User: What is the target, and where does the binder sit on it?

Model: The target is FliS, a flagellar secretion chaperone, here from Heliobacteriaceae. The modelled site is a helical surface where nonpolar side chains lie beside serines, threonines and glutamates. All structures and binding outcomes here are computed predictions, with no laboratory measurement behind them.

User: The binder is a nanobody, numbered sequentially along its chain rather than by an antibody scheme.

FliS sequence: MATAKPVSTYQTQQVLTRPKEELPLLLYGGAIRFINQSLQAIDKGDKQEAHNSNIRAQDIILELMSTLDMNMEISKSLYSLYEYIQHRLVQGNIAKDKVQLEEARGMLEEMRDTWAEAVKLARKERGVVNE

Starting nanobody: QVQLQESGGGLVQAGGSLRLSCAASGTTFRFAVMGWYRQAPGKEREFVATITIGGSATYADSVKGRFTISRDNAKNTVYLQMNSLKPEDTAVYYCAVQRNFLSVSVSSVTYWGQGTQVTVSS

Predicted complex (target, then binder):
Amino acid sequence: MATAKPVSTYQTQQVLTRPKEELPLLLYGGAIRFINQSLQAIDKGDKQEAHNSNIRAQDIILELMSTLDMNMEISKSLYSLYEYIQHRLVQGNIAKDKVQLEEARGMLEEMRDTWAEAVKLARKERGVVNE
Amino acid sequence: QVQLQESGGGLVQAGGSLRLSCAASGTTFRFAVMGWYRQAPGKEREFVATITIGGSATYADSVKGRFTISRDNAKNTVYLQMNSLKPEDTAVYYCAVQRNFLSVSVSSVTYWGQGTQVTVSS
């Protein structure tokens, strides 16, 4: 029986063995890698690979959005950032526009770095209630 | 080097309105979060409002319903429309850009403007 599922694509062995707070880092990293692949495919004139790689990045952004608890105030800000990134990926894919893809990648890199710092801080302050 | 320049401050009667603006220069980079903070004499700097590049706004409870933040992404410019002003709104207002989208604390701010004085008289 085939057991692969769409959700299982993002639940690699690395994700299953890491704390919940590190999952966004893995997803940001994956999206960045697919955007890089799409950019390289554009440079080579391989429109099908550019499209396929971009769609994989878009799927990761949709996964990030689906994990948000919209009852939390910070999740509204995150959702709006992910929506903007998704829009740049969609428009950049239609036009094969590297500038829009590079903007999306830059934002994901900043979000990854910001998230990584927050996780480090939270681990040093483990047990502080008002974080 | 990024520079933030505020404008639009001044003296206004209670109940009046002001519109602040702040343009970021020295870069073509678009910031994920821009915002406004304020500092009254003898008080600590406090959060007023932020807005994401995607347009999601967050407000301090003390200004909800009276202040509206907006931004023009093409100009790297953020605005604060302040209505129904009260004497307790008197402060220096600082434009801010932040890399840390997870917090509105003062420590999350990457670049500060020089500040613009807002004075609300009774």
């Amino acid at each position: 029986m085939a057991t692969a599922k769409p959700v299982s694509t993002y639940q690699t062995q690395q994700v299953l063995t890491r704390p919940k707070e590190e999952l966004p880092l893995l997803l940001y990293g994956g999206a960045i890698r697919f955007i890089n692949q799409s950019l390289q495919a554009i440079d080579k004139g391989d429109k099908q690979e550019a499209h396929n790689s971009n769609i994989r990045a878009q799927d990761i952004i949709l996964e990030l959005m689906s994990t948000l608890d919209m009852n939390m105030e910070i999740s509204k800000s995150l959702y709006s950032l992910y929506e903007y990134i998704q829009h740049r990926l969609v428009q950049g894919n239609i036009a094969k526009d590297k500038v829009q893809l590079e903007e999306a990648r830059g934002m994901l890199e900043e979000m990854r770095d910001t998230w990584a710092e927050a996780v480090k801080l939270a681990r040093k302050e483990r047990g502080v209630v008002n974080e | 080097q990024v520079q933030l320049q505020e404008s639009g401050g001044g003296l206004v009667q209670a109940g009046g309105s002001l519109r602040l603006s702040c343009a970021a220069s020295g870069t073509t980079f678009r910031f994920a979060v821009m915002g406004w903070y304020r500092q009254a004499p003898g008080k600590e700097r406090e959060f007023v409002a932020t807005i994401t590049i995607g347009g999601s706004a967050t407000y301090a409870d003390s200004v909800k319903g009276r202040f509206t933040i907006s931004r023009d992404n093409a100009k790297n410019t953020v605005y604060l429309q302040m209505n129904s002003l009260k004497p307790e709104d008197t402060a220096v207002y600082y434009c801010a850009v932040q890399r840390n989208f997870l917090s509105v604390s003062v420590s999350s701010v990457t670049y500060w403007g020089q500040g613009t004085q807002v004075t609300v008289s009774s």

How do they meet?

Model: In the nanobody's CDR1, Arg30 hydrogen-bonds to FliS Tyr84 and forms a salt bridge with Glu103. In CDR2, Thr52 and Ile53 cover the target's Ser77, Ser80, Leu81 and Tyr84. In CDR3, Arg99 makes a backbone hydrogen bond with FliS Thr114, while Phe101 and Leu102 lie against the nonpolar patch around Trp115.

User: Each mutation is in the nanobody, made on and compared with the current lead, initially this starting design. Does Leu102 to Val impair predicted binding?

Model: Yes, it does. Leu102 rests against FliS Ile74 and Trp115, whereas the mutant cannot be placed reliably. Valine is also nonpolar, but it is shorter and may not reach them.

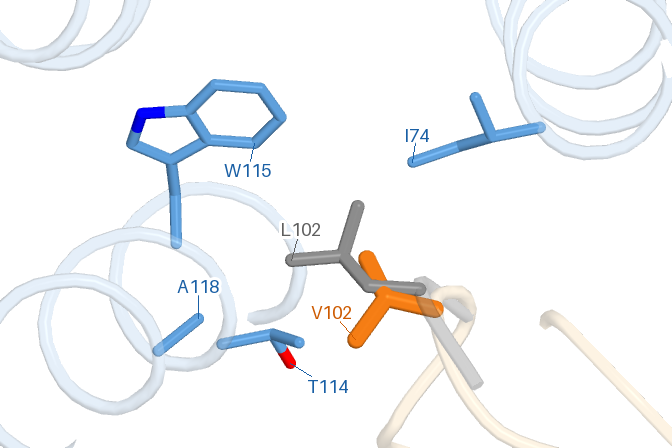
Leu102 to Val near FliS Ile74 and Trp115, with the old side chain gray, the new one orange and target residues blue. In every panel, a dashed line is a polar contact in that particular model; the text counts only contacts that most of the models share.

User: Does Phe29 to Val raise, lower or preserve predicted binding?

Model: It lowers it, and the docking becomes uncertain. Phe29 has no consistent contact with FliS, so the contacts don't explain this. Its ring might support the shape of CDR1.

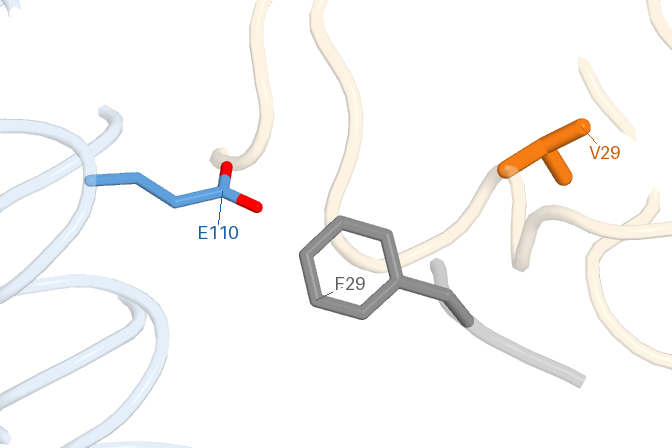
Phe29 to Val, overlaid on the earlier pose, near FliS Glu110.

User: Is the Gly54 to Asn mutant expected to be a stronger binder or a weaker one?

Model: A weaker one. Gly54, in CDR2, only grazes FliS Ser80 and Tyr84, and asparagine yields no dependable pose. A side chain may crowd that helix, or the loop may need glycine's backbone freedom.

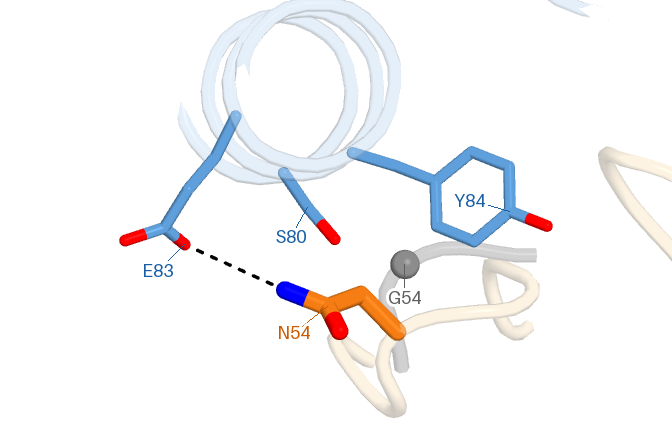
Gly54 to Asn beside FliS Ser80, Glu83 and Tyr84.

User: With Arg30 to Ser and Val104 to Thr together, does the mutant retain less predicted affinity?

Model: No, it holds more and becomes the current lead. Serine gives up arginine's hydrogen bond and salt bridge and simply rests against FliS Glu103, but it also removes a positive charge close to the target's Arg88. Position 104, in CDR3, makes no lasting contact either way. Relief of repulsion is plausible, though neither mutation can be credited alone.

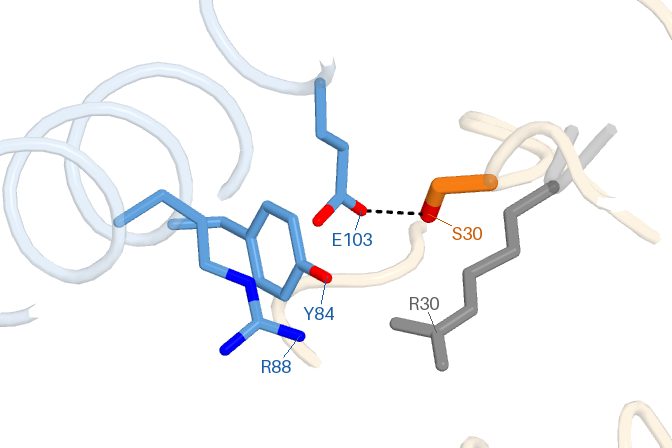
Arg30 to Ser among FliS Tyr84, Arg88 and Glu103.

User: On this new lead, is Leu102 to Val harmful or helpful to the modelled complex?

Model: Very harmful. Leucine now touches FliS Thr114 as well as Ile74 and Trp115, and valine again leaves the placement unresolved. A loss in both backgrounds suggests that leucine's length or shape matters.

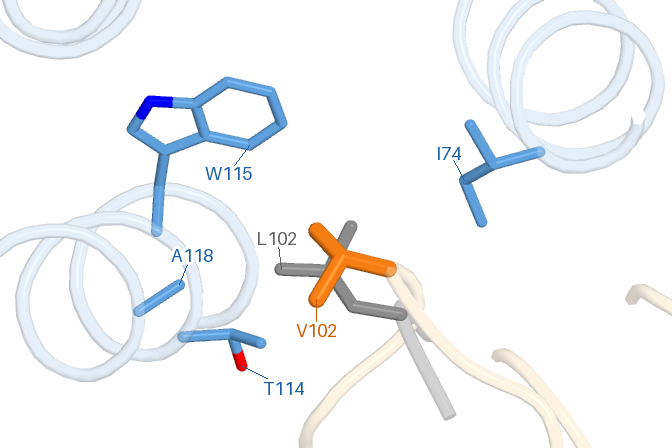
Leu102 to Val beside FliS Ile74, Thr114 and Trp115.

User: Does Thr58 to Lys impair predicted binding?

Model: Yes, severely. Thr58, in CDR2, just brushes FliS Ser77, and no credible pose emerges with lysine. A long, charged side chain may fit poorly at this edge, but so light a contact explains little.

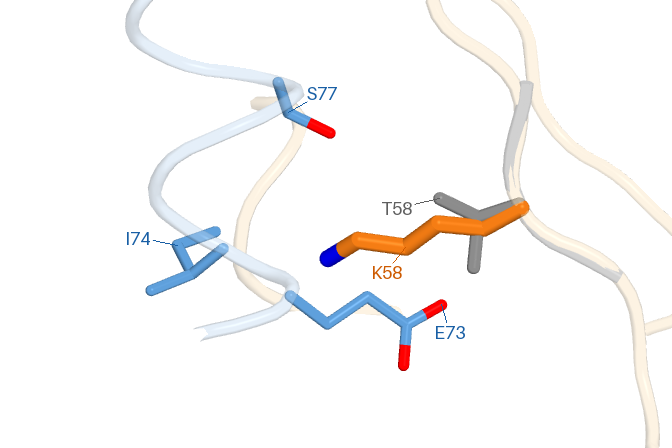
Thr58 to Lys, overlaid on the earlier pose, near FliS Glu73, Ile74 and Ser77.

User: What do Ser30 to Arg and Gly54 to Thr together do to predicted binding?

Model: They lower it sharply. Ser30's contact with FliS Glu103 and Gly54's light touch on Ser80 and Tyr84 give way to an uncertain complex. The mutant restores a positive charge near the target's Arg88 and adds a branched side chain to CDR2, and either could be responsible.

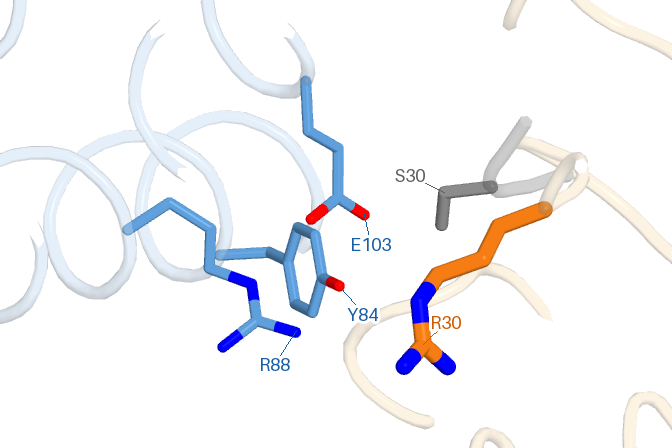
Ser30 to Arg, overlaid on the earlier pose, with FliS Tyr84, Arg88 and Glu103.

User: Does Ala32 to Ile make a stronger or a weaker binder in the predictions?

Model: A stronger one, and it is carried forward. Ala32, in CDR1, scarcely reaches FliS Leu81 and Met107. Isoleucine presses against both, and against Glu110, probably filling nonpolar space that alanine leaves empty. The nanobody's pose also shifts, so the benefit may extend beyond this side chain.

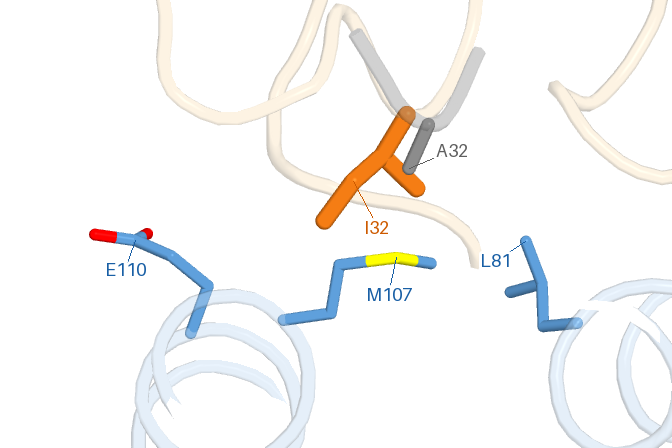
Ala32 to Ile facing FliS Leu81, Met107 and Glu110.

User: Does the Phe101 to Ile mutant retain less predicted affinity?

Model: Yes, far less. The phenylalanine ring nestles among FliS Leu78, Leu81, Met111, Thr114 and Trp115, while the mutant has no trustworthy placement. A smaller, branched side chain probably cannot fill that pocket as the flat ring does.

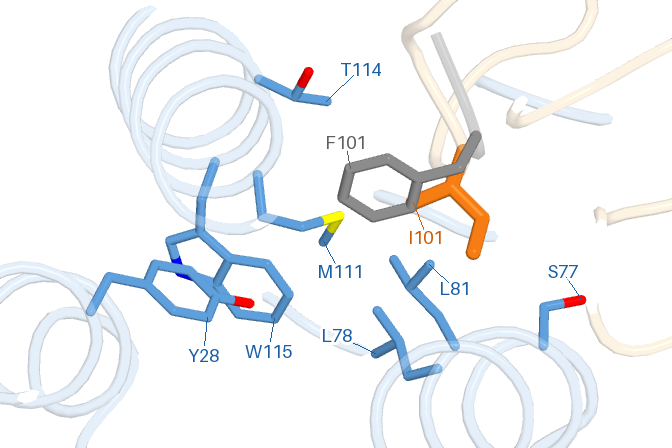
Phe101 to Ile among FliS Leu78, Leu81, Met111 and Trp115.

User: Are Arg99 to Tyr and Ser103 to Tyr, together, harmful or helpful in the model?

Model: Very harmful, and the pose becomes unreliable. In the current lead, Arg99 lies along FliS Glu110 and forms a salt bridge with it, which tyrosine cannot do. The nanobody's Ser103 has no steady partner. The lost charge pairing is a likely cause, but added bulk in CDR3 could contribute.

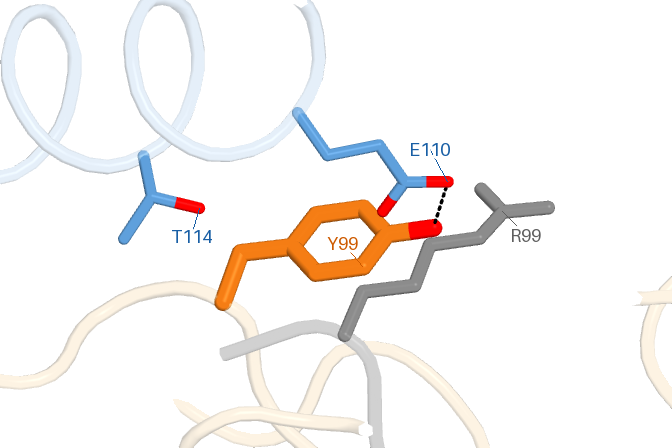
Arg99 to Tyr beside FliS Glu110 and Thr114.

User: Does Ser56 to Ala impair predicted binding?

Model: No, it improves it, and this mutant becomes the current lead. Both side chains skim FliS Lys76, Ser77 and Ser80 from CDR2, so the contacts don't account for the gain. Perhaps the hydroxyl is partly shielded from water without a good partner.

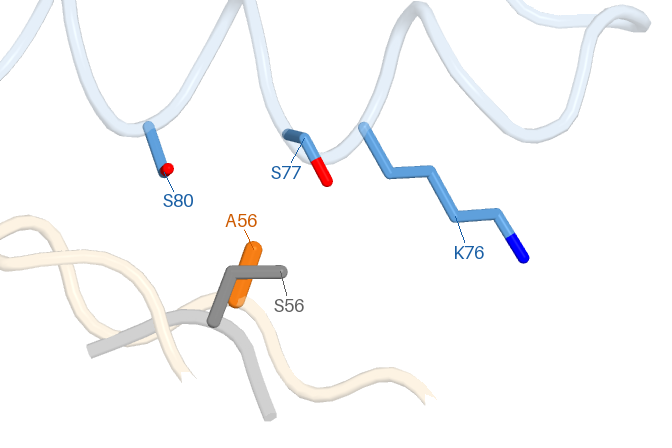
Ser56 to Ala near FliS Lys76, Ser77 and Ser80.

User: Do Phe29 to Ile and Ser30 to Asn together raise, lower or preserve predicted binding?

Model: They lower it greatly. By now Phe29 lightly meets FliS Glu103, Gly106, Met107 and Glu110, and Ser30 grazes Glu110. The mutant finds no convincing pose. Together with the valine result, this hints that the ring at 29 is useful, though the asparagine's share is unknown.

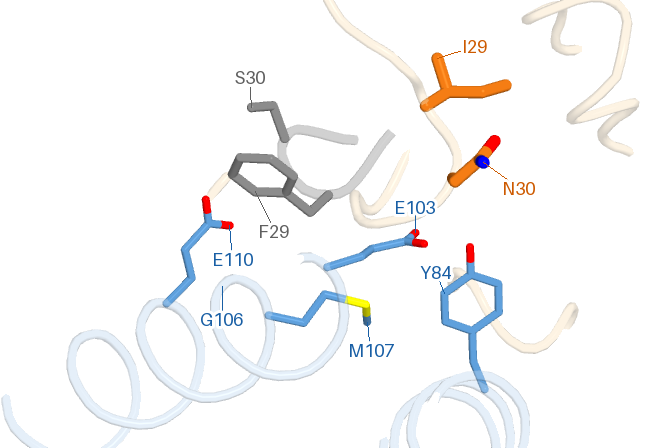
Phe29 to Ile and Ser30 to Asn, overlaid on the earlier pose, near FliS Glu103, Met107 and Glu110.

User: Is Phe31 to Leu expected to give a stronger binder or a weaker one?

Model: A weaker one, even though the nanobody's Phe29 settles more firmly against FliS Met107. Neither residue at 31 keeps contact with the target, so any effect is probably indirect, perhaps through the shape of CDR1.

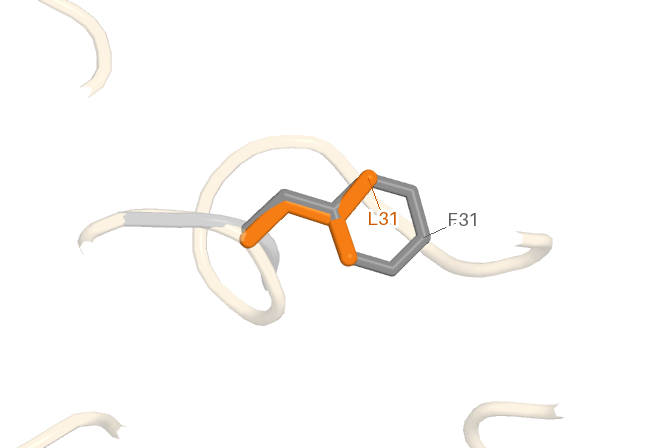
Phe31 to Leu, with no target residue close enough to be drawn.

User: Does a mutant with Gly54 to Pro and Ser105 to Trp retain less predicted affinity?

Model: Yes, much less, with no clear docking. Gly54 sits just within reach of FliS Ser80, Leu81 and Tyr84, while Ser105, in CDR3, has no regular contact. Proline restricts the backbone and tryptophan adds considerable bulk, and their effects cannot be separated.

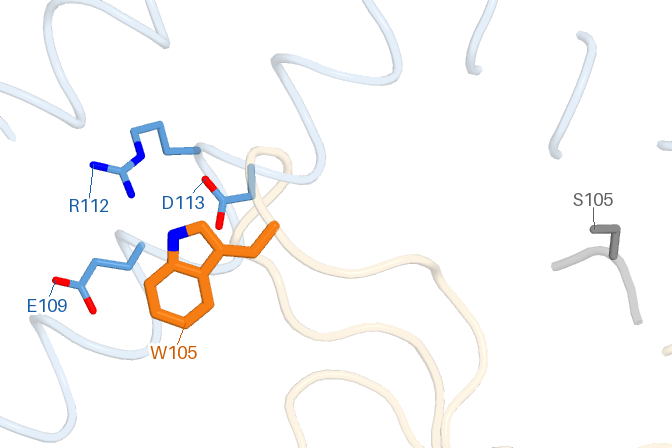
Ser105 to Trp, overlaid on the earlier pose, near FliS Glu109, Arg112 and Asp113.

User: Is Gln98 to Ser harmful or helpful to the modelled complex?

Model: Neither; it is roughly neutral, and the current lead keeps glutamine. This CDR3 position engages FliS with neither residue, which fits its tolerance of a smaller polar side chain.

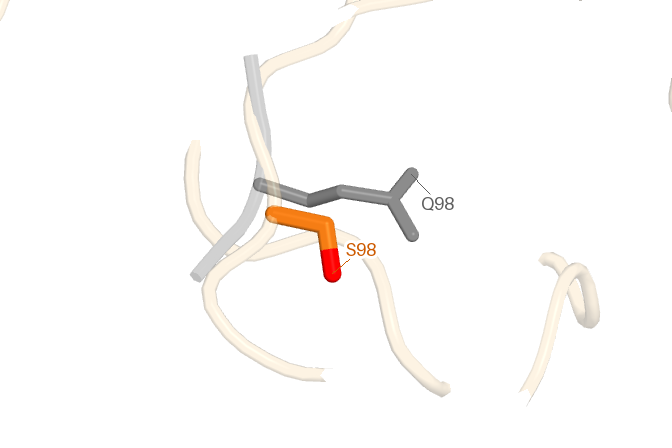
Gln98 to Ser, with no target residue near enough to show.

User: Does Ile53 to Arg impair predicted binding?

Model: Yes, heavily. Isoleucine lies against FliS Tyr84 and Met107. Arginine keeps those contacts and adds a hydrogen bond to Tyr84 and a salt bridge with Glu103, so contacts alone would suggest a gain. Possibly, drawing a charge out of water onto this partly nonpolar surface costs more than the new bonds repay.

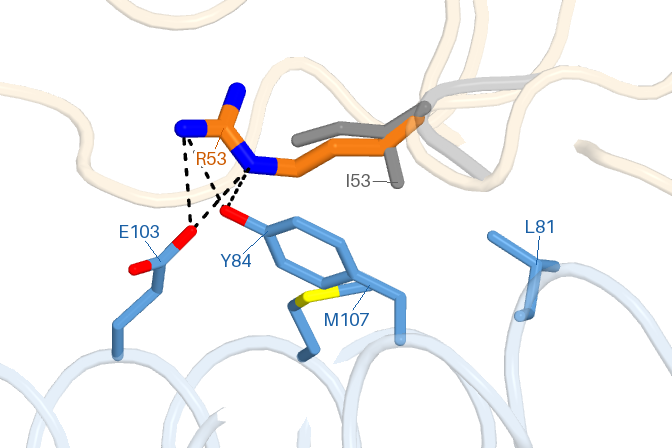
Ile53 to Arg among FliS Leu81, Tyr84, Glu103 and Met107.

User: Does Phe101 to Trp raise, lower or preserve predicted binding?

Model: It lowers it greatly. Tryptophan touches the same pocket residues as phenylalanine and also reaches FliS Ile74, but extra contact need not mean a better fit. Since isoleucine also does badly, the pocket seems matched to phenylalanine's size and shape.

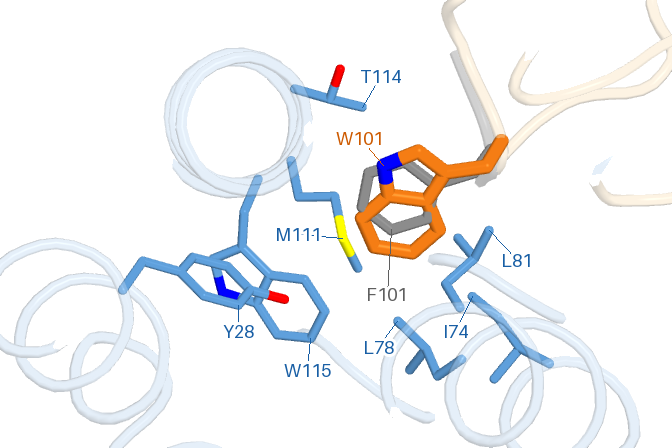
Phe101 to Trp among FliS Ile74, Leu78, Leu81, Met111 and Trp115.

User: Is the Gly54 to Asp mutant predicted to bind more strongly or more weakly?

Model: Far more weakly. Glycine's close approach to FliS Ser80, Leu81 and Tyr84 is replaced by an unresolved pose. Neutral asparagine also loses, as do the double mutants containing threonine or proline, so limited room or backbone geometry is a likelier explanation than charge alone.

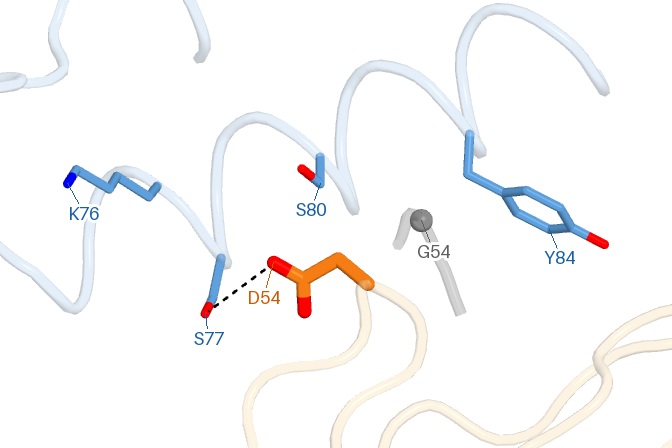
Gly54 to Asp near FliS Ser77, Ser80 and Tyr84.

User: Which design comes out best overall?

Model: The one carrying Arg30 to Ser, Ala32 to Ile, Ser56 to Ala and Val104 to Thr. Its predicted binding is far better than the starting design's, and its interface is modelled with confidence.

Final nanobody: QVQLQESGGGLVQAGGSLRLSCAASGTTFSFIVMGWYRQAPGKEREFVATITIGGAATYADSVKGRFTISRDNAKNTVYLQMNSLKPEDTAVYYCAVQRNFLSTSVSSVTYWGQGTQVTVSS

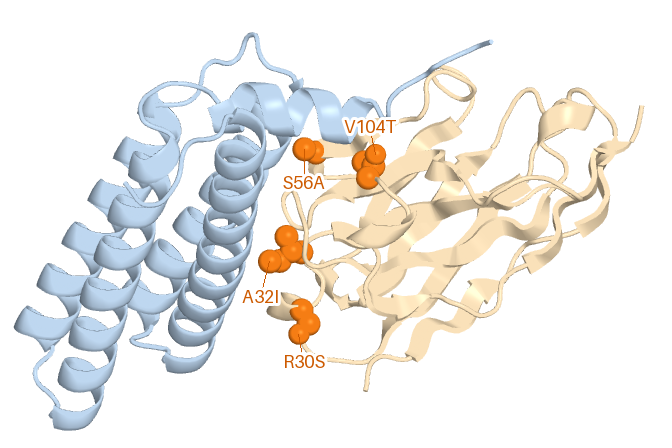
The final complex, with FliS pale blue, the nanobody pale orange and side chains that differ from the start as orange spheres.

User: What does this target want from a binder?

Model: The predictions favor a closely fitted nonpolar core. That means phenylalanine at binder position 101, in the pocket lined by FliS Leu78, Leu81, Met111 and Trp115, and leucine at 102, against Ile74 and Trp115. Isoleucine suits both 32, over the target's Leu81, and 53, over Tyr84 and Met107.

Polar contacts surround that core. The nanobody's Arg99 pairs with FliS Glu110, Thr52 hydrogen-bonds to Ser80, Thr28 to Glu103, and Leu102 makes a backbone hydrogen bond with Thr12. The binder's Asn100 rests against the target's Thr114.

The predictions also favor glycine at binder position 54, alanine at 56 and phenylalanine at 29 and 31, with serine at 30 supported only alongside threonine at 104. They argue against resizing 101, shortening 102, adding a side chain at 54, or placing a long positive residue at 53 or 58, even when, as at 53, it makes a new salt bridge.